# Side-chain replacements in a minibinder against a HEPN domain-containing protein

The target is a HEPN domain-containing protein from Erysipelotrichales.

Target sequence: MNNETLFDKAKQNLKVAESIYSTIAINDEAYLNYVGYHIQQALELSIKYMLEMNGVNYPKTHDIDQLIRLANINNVELYLNEYIDDHSEMFSLWEARTRYILNYRLEKRKIERSLTETKSYLDVIEKMISHHLDNDEGLEI

Starting minibinder sequence: SVRYTRAELKEIIRQQHAELGLSDEVLAYALKEFSIHLAALKDYFRRASAARRRRGRSYTPAEALAALEEKIDKYLQAVNNHLQ

Predicted structure:
């Protein structure tokens, strides 16, 4: 049985964001909002996945700042890159603003940077999954 | 220091799963995601051991096992909560 993880869903959201960006959003900047929404979802789900892997139960929230604070309180390393960490409030706001605030528009350069940094972050998690092979490596306490 | 192989860690996961009475789905998921969980354990205990050394203390074997079991319990509970 192939059980989806939150990280699988995070990757799906990033793929959707990239697809919208490279197609529909080319000539219609209103669709950059949908790219931003899916970037926020990719980050939220990735962080929740990392909290799970560290044994931290999180509340039902879309607030990335709250999730990062929860990780810090629990001494959980999220491996966030500097851009995501510095802009976590911005990303938190995108969930509601891109969906509900009329005439709200995200700037293309900001979306491009956010896509790059979100891709980079998910690649870090992917490498952690891929580089841990069954071998003599273990745990020292 | 106290050292655990990957096989020993997986066995502890199975033992704690049985003690918690969680579903087979929880165990399968936890073992599927073992490598990232191991990375999380390494990072946690690196920091916890450093903090203890700053206070002039080290983990005894009993303390290490108890702390490890507690972290694995929390992991299994988080997986269970996710799968609900």

All structures and binding outcomes described here are computed predictions, not measurements.

## Ala78 to Trp

Ala78, in the binder's third helix, rests against the target's Glu52 and Gly55. Replacing it with tryptophan is computed to be unfavorable, so the starting sequence remains the working design. The indole finds no stable partner, the binder shifts, and its Tyr29 and Lys32 lose hydrogen bonds to the target. The site probably lacks room for so large a ring.

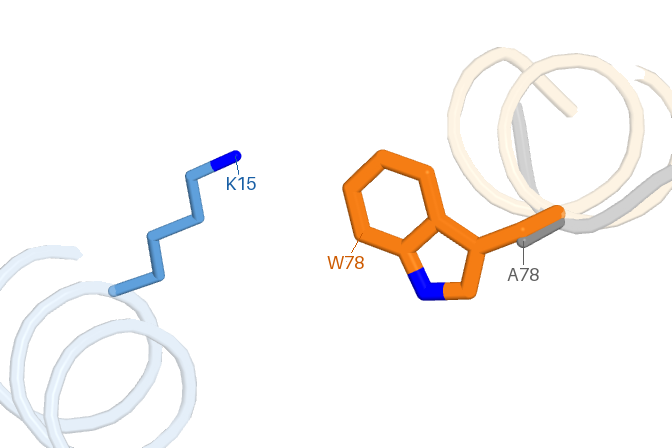
Ala78 (gray) to Trp (orange), with target Lys15 (blue) and the old binder superimposed on the new pose. Only one of the repeated predictions is pictured each time, with dashes for its possible hydrogen bonds; the description keeps to bonds found in a majority of the models.

## Tyr29 to Thr

In the binder's second helix, Tyr29 lies against target Thr5 and hydrogen-bonds to target Glu52. The threonine candidate underperforms badly in silico. Thr29 makes no lasting contact, and nearby binder residues lose their hydrogen bonds to target Asn3 and Tyr49. Threonine keeps a hydroxyl but is likely too short to deliver it to Glu52.

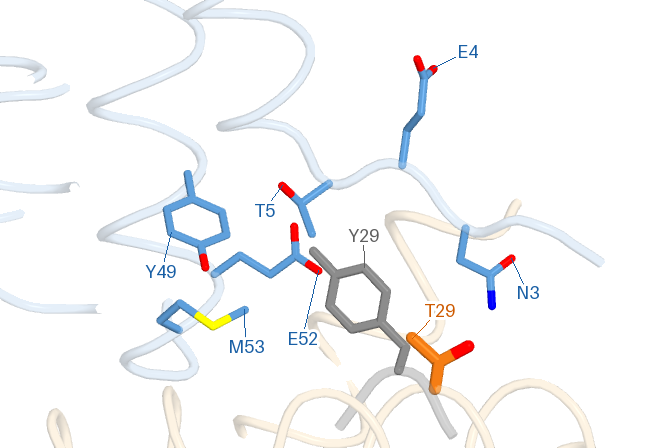
Tyr29 to Thr, with target residues including Asn3, Thr5, Tyr49 and Glu52.

## Lys71 to Arg

Lys71, in the binder's third helix, only grazes target Asn54. Arginine here is computed to be favorable and joins the working design. It hydrogen-bonds to the Asn54 backbone, plausibly because its guanidinium group offers more reach and more donor directions than the lysine amine.

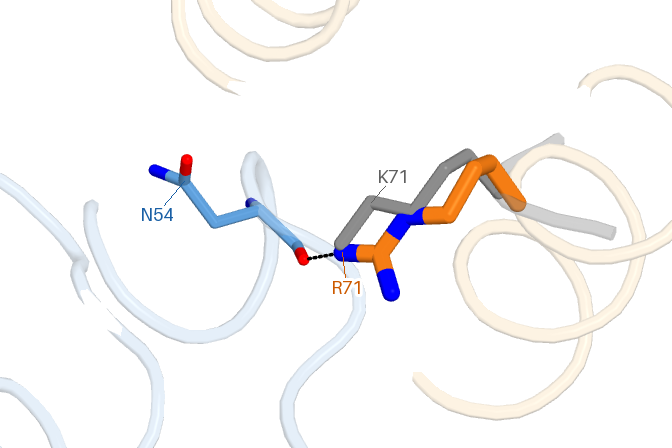
Lys71 to Arg, with target Asn54.

## Leu68 to Trp

Leu68, also in the binder's third helix, lies at the edge of contact with target Leu139 and Ile141. A tryptophan replacement is computed to be strongly unfavorable. The ring does meet Leu139, and binder Lys42 gains a hydrogen bond to the backbone of target Gly138. However, binder Tyr4 and Arg47 lose their packing against target Ile141 and Asn75, respectively. The added bulk may unsettle neighbors that already fit.

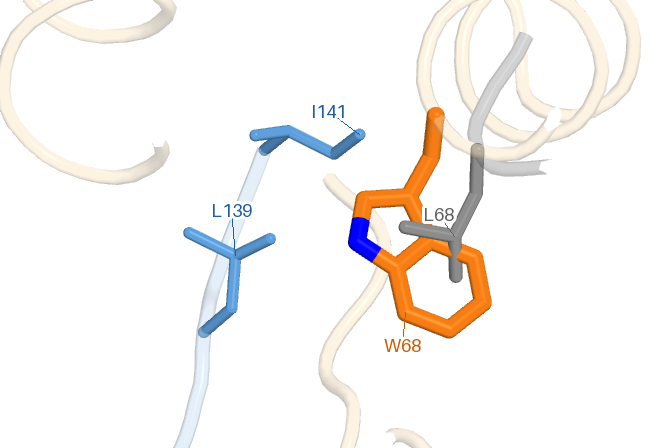
Leu68 to Trp, with target Leu139 and Ile141.

## Leu38 to Arg

From the binder's second helix, Leu38 brushes target Glu137, Gly138 and Leu139. With arginine in its place, the candidate underperforms the working design by a wide margin in silico. No reliable bound arrangement emerges, so contacts cannot explain the result. One possibility is that a long, charged side chain is hard to accommodate where the helix meets the target.

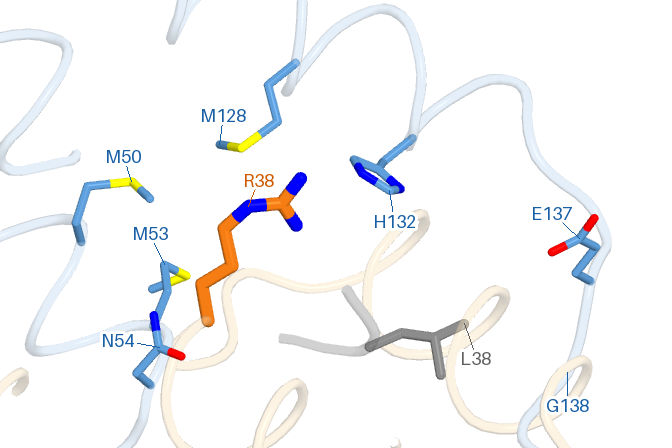
Leu38 to Arg, superimposed on the earlier pose, with target residues including Met53, His132, Glu137 and Gly138.

## Glu33 to Arg

Glu33, in the binder's second helix, contacts target Thr5 and Met53 and hydrogen-bonds to target Tyr49. Reversing its charge with arginine is computed to be highly unfavorable. Arg33 trades those contacts for a hydrogen bond to the backbone of target Asn3. Binder Lys32 loses its own bond to that residue, and binder Tyr29 separates from target Glu52. Losing the link to Tyr49 may loosen this whole patch.

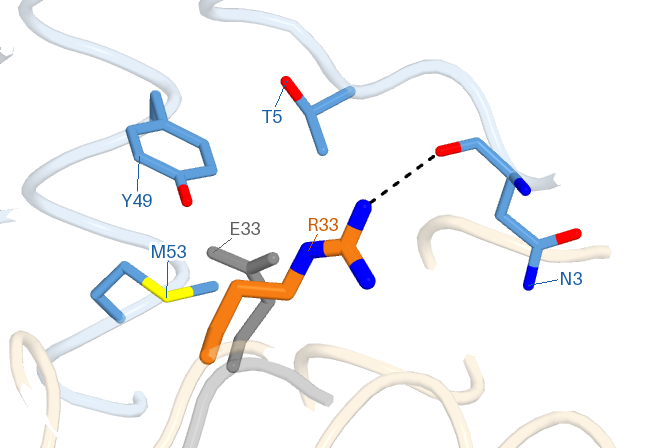
Glu33 to Arg, with target Asn3, Thr5, Tyr49 and Met53.

## Ala39 to Val

Ala39, in the binder's second helix, sits against target His132. The valine candidate outperforms the working design in silico, and Val39 is carried forward alongside Arg71. Its partner is still His132, so no new contact accounts for the gain. Valine's extra methyl groups may simply cover the histidine ring more fully.

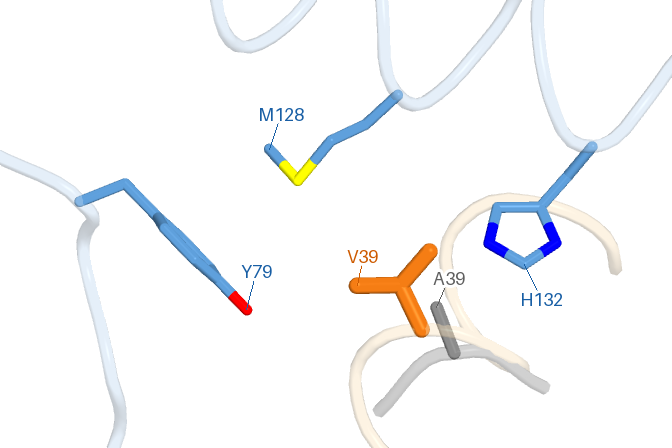
Ala39 to Val, with target Tyr79, Met128 and His132.

## Tyr29 to Asp

Binder Tyr29, which leans on target Thr5 and Glu52 and hydrogen-bonds to the latter, now becomes aspartate. This replacement is computed to be unfavorable. Asp29 has no persistent partner, and binder Lys32 and Lys74 lose their packing against target Asn3 and Gly55, respectively. Like threonine, aspartate probably lacks the reach and surface of the aromatic ring, and its charge is a poor match for Glu52.

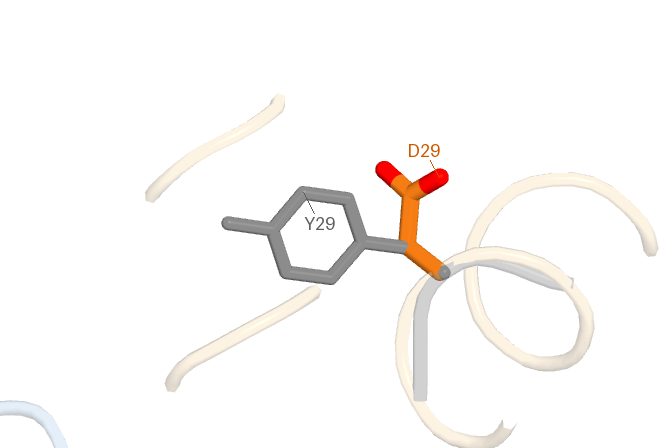
Tyr29 to Asp, with the old binder superimposed on the new pose and no target residue near enough to draw.

## Ser35 to Leu

Ser35, in the binder's second helix, is in contact with target His132. In silico, leucine at this position underperforms severely. The binder's placement becomes too uncertain for new contacts to be read. A small residue may be needed where the binder and target helices pass close together.

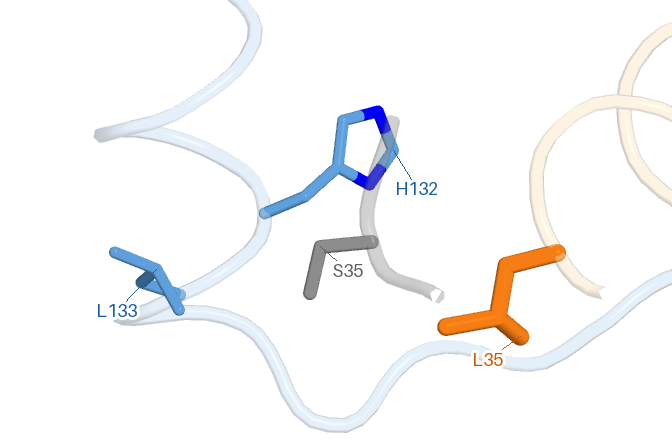
Ser35 to Leu, superimposed on the earlier pose, with target His132 and Leu133.

## Glu33 to Leu

Binder Glu33 still touches target Thr5 and Met53 and hydrogen-bonds to target Tyr49. Exchanging it for leucine is computed to be very unfavorable. Leu33 keeps only the Met53 contact, while binder Tyr29 comes away from target Thr5 and Glu52. Leucine cannot hydrogen-bond through its side chain, and the parallel with arginine suggests that the bond to Tyr49 helps organize this region.

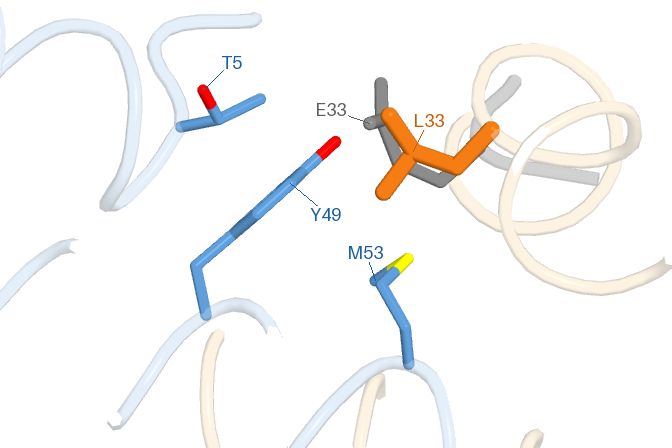
Glu33 to Leu, with target Thr5, Tyr49 and Met53.

## Leu9 to Phe

Leu9, in the binder's first helix, nestles against Leu139 of the target's terminal strand. The phenylalanine candidate underperforms in silico. Phe9 does not hold the contact, and the binder rearranges around Leu139, with Leu38 and Leu68 closing in and Lys42 falling away. Because phenylalanine is also hydrophobic, its size and flat shape are the likely difficulty.

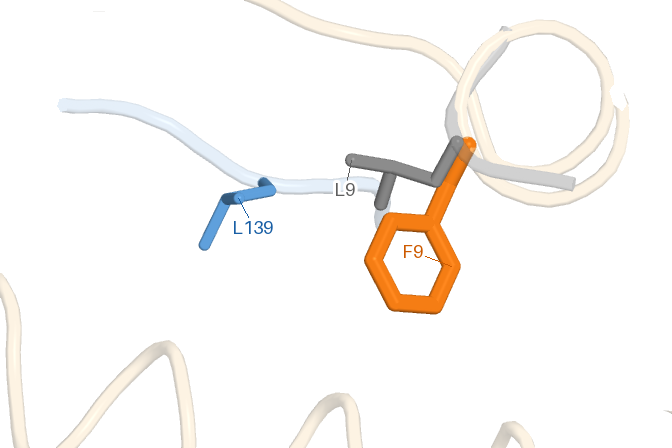
Leu9 to Phe, with target Leu139.

## Asp43 to Met

Asp43, in the binder's second helix, hydrogen-bonds to Tyr79 in a target loop. Methionine is computed to be unfavorable here. It makes only glancing contact with the tyrosine. A carboxylate is a good acceptor for a phenolic hydroxyl, and methionine's thioether is probably too weak a substitute.

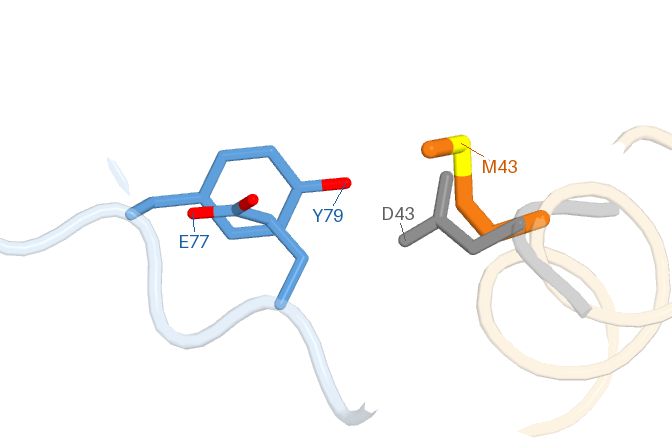
Asp43 to Met, with target Glu77 and Tyr79.

## Ile36 to Met

Ile36 projects from the binder's second helix into a hydrophobic patch formed by the target's helical residues Tyr49, Met53, Met128 and Ile129. Methionine outperforms isoleucine in silico and enters the working design with Val39 and Arg71. Met36 keeps all those partners and adds target Met50, while binder Ser35 gains contact with target Leu133. The longer, unbranched chain can probably bend further into the patch.

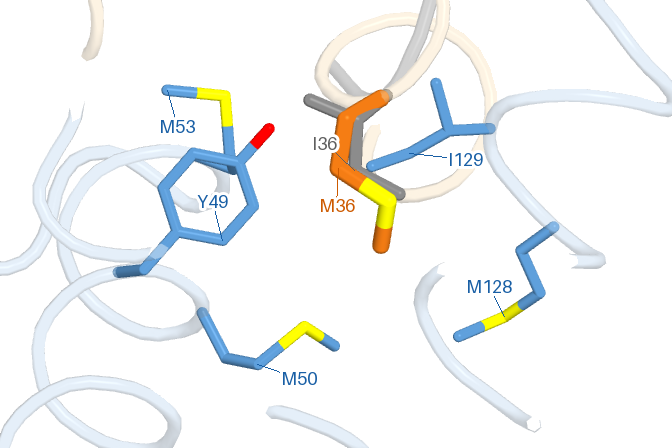
Ile36 to Met, with target Tyr49, Met50, Met53, Met128 and Ile129.

## Leu9 to Arg

This candidate puts arginine in place of binder Leu9, which rests on target Leu139. The replacement is computed to be sharply unfavorable. The complex has no well-defined predicted arrangement, leaving no contacts to interpret. Taken with phenylalanine, the result suggests that the position needs both the shape and the nonpolar character of leucine.

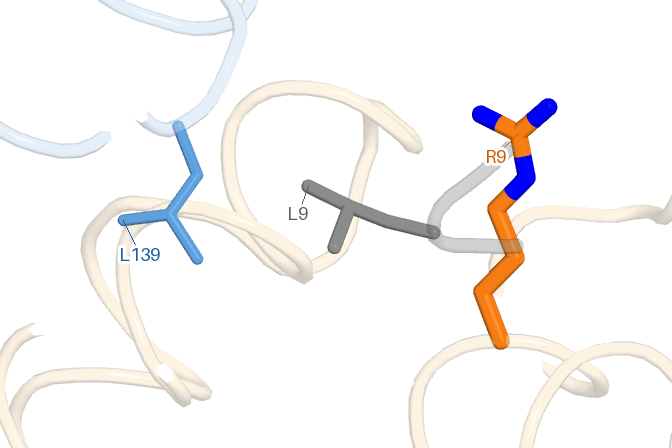
Leu9 to Arg, superimposed on the earlier pose, with target Leu139.

## Ala40 to Gln

Ala40, in the binder's second helix, abuts target Asn54. With glutamine there, the candidate underperforms in silico. Gln40 adds a hydrogen bond to Asn54 and contact with target Met53, and new polar links form elsewhere to target Asp136 and Asn57. Yet binder Met36 loses target Met50, binder Ser35 loses target Leu133, and binder Arg6 loses its bond to the backbone of target His132. The added polar contacts apparently do not repay the disturbance around the hydrophobic patch.

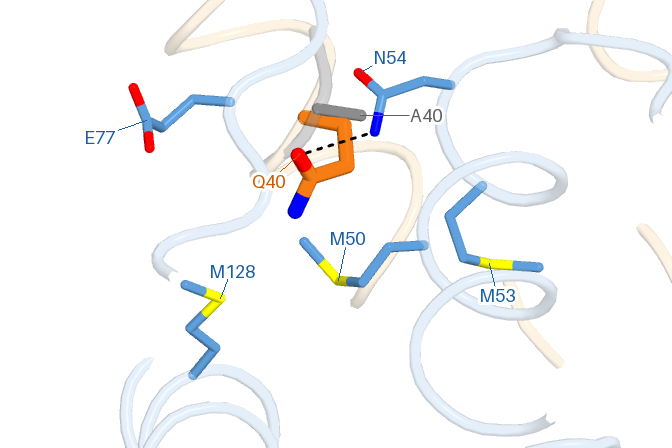
Ala40 to Gln, with target Met50, Met53, Asn54, Glu77 and Met128.

## Glu33 to Ser

Serine now replaces binder Glu33, which contacts target Thr5 and Met53 and hydrogen-bonds to target Tyr49. The change is computed to be favorable and is kept. Ser33 preserves the hydrogen bond and fits against both Tyr49 and Met53. Binder Tyr29 gains contact with Tyr49 and a hydrogen bond to the backbone of target Leu6, and binder Lys32 reaches Thr5, although binder His82 loses its packing against target Glu52. Unlike arginine and leucine, serine maintains the link to Tyr49, and its small size may let its neighbors draw closer.

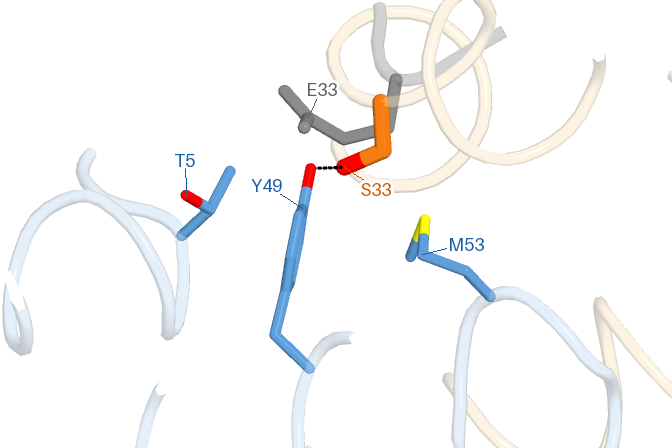
Glu33 to Ser, with target Thr5, Tyr49 and Met53.

## The final design and the target's preferences

The best design of the series combines Glu33 to Ser, Ile36 to Met, Ala39 to Val and Lys71 to Arg. It far outperforms the starting sequence in silico, and its interface is predicted with confidence.

Final minibinder sequence: SVRYTRAELKEIIRQQHAELGLSDEVLAYALKSFSMHLVALKDYFRRASAARRRRGRSYTPAEALAALEERIDKYLQAVNNHLQ

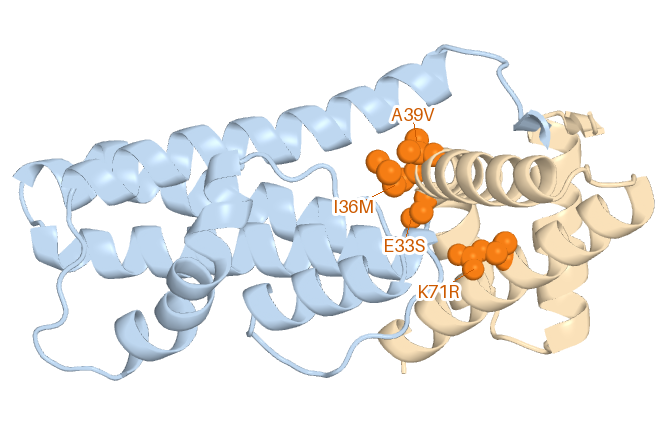
The final complex, with the target in pale blue, the binder in pale orange and the replaced side chains as orange spheres.

The predictions favor an interface centered on the binder's second helix. There they prefer a flexible hydrophobic methionine at position 36 for the patch around target Met50, Met53 and Met128, and a compact valine at 39 against target His132. Polar contacts flank this center: a tyrosine at 29 reaches target Glu52, a small hydrogen-bonding residue at 33 meets target Tyr49, and an aspartate at 43 pairs with target Tyr79. From the third helix, arginine at 71 suits the backbone of target Asn54.

The target's terminal strand provides another anchor. Binder Val2 and Tyr4 pair with it through backbone hydrogen bonds, while binder Leu9, Leu41 and Phe45 gather around target Leu139.

The predictions disfavor the bulkier replacements tried at binder positions 9, 35, 40, 68 and 78, arginine in place of leucine at 9 or 38, short side chains at 29, and loss of the hydrogen bonds at 33 and 43. Overall, they favor modest changes that extend an existing contact while preserving the fit of its neighbors.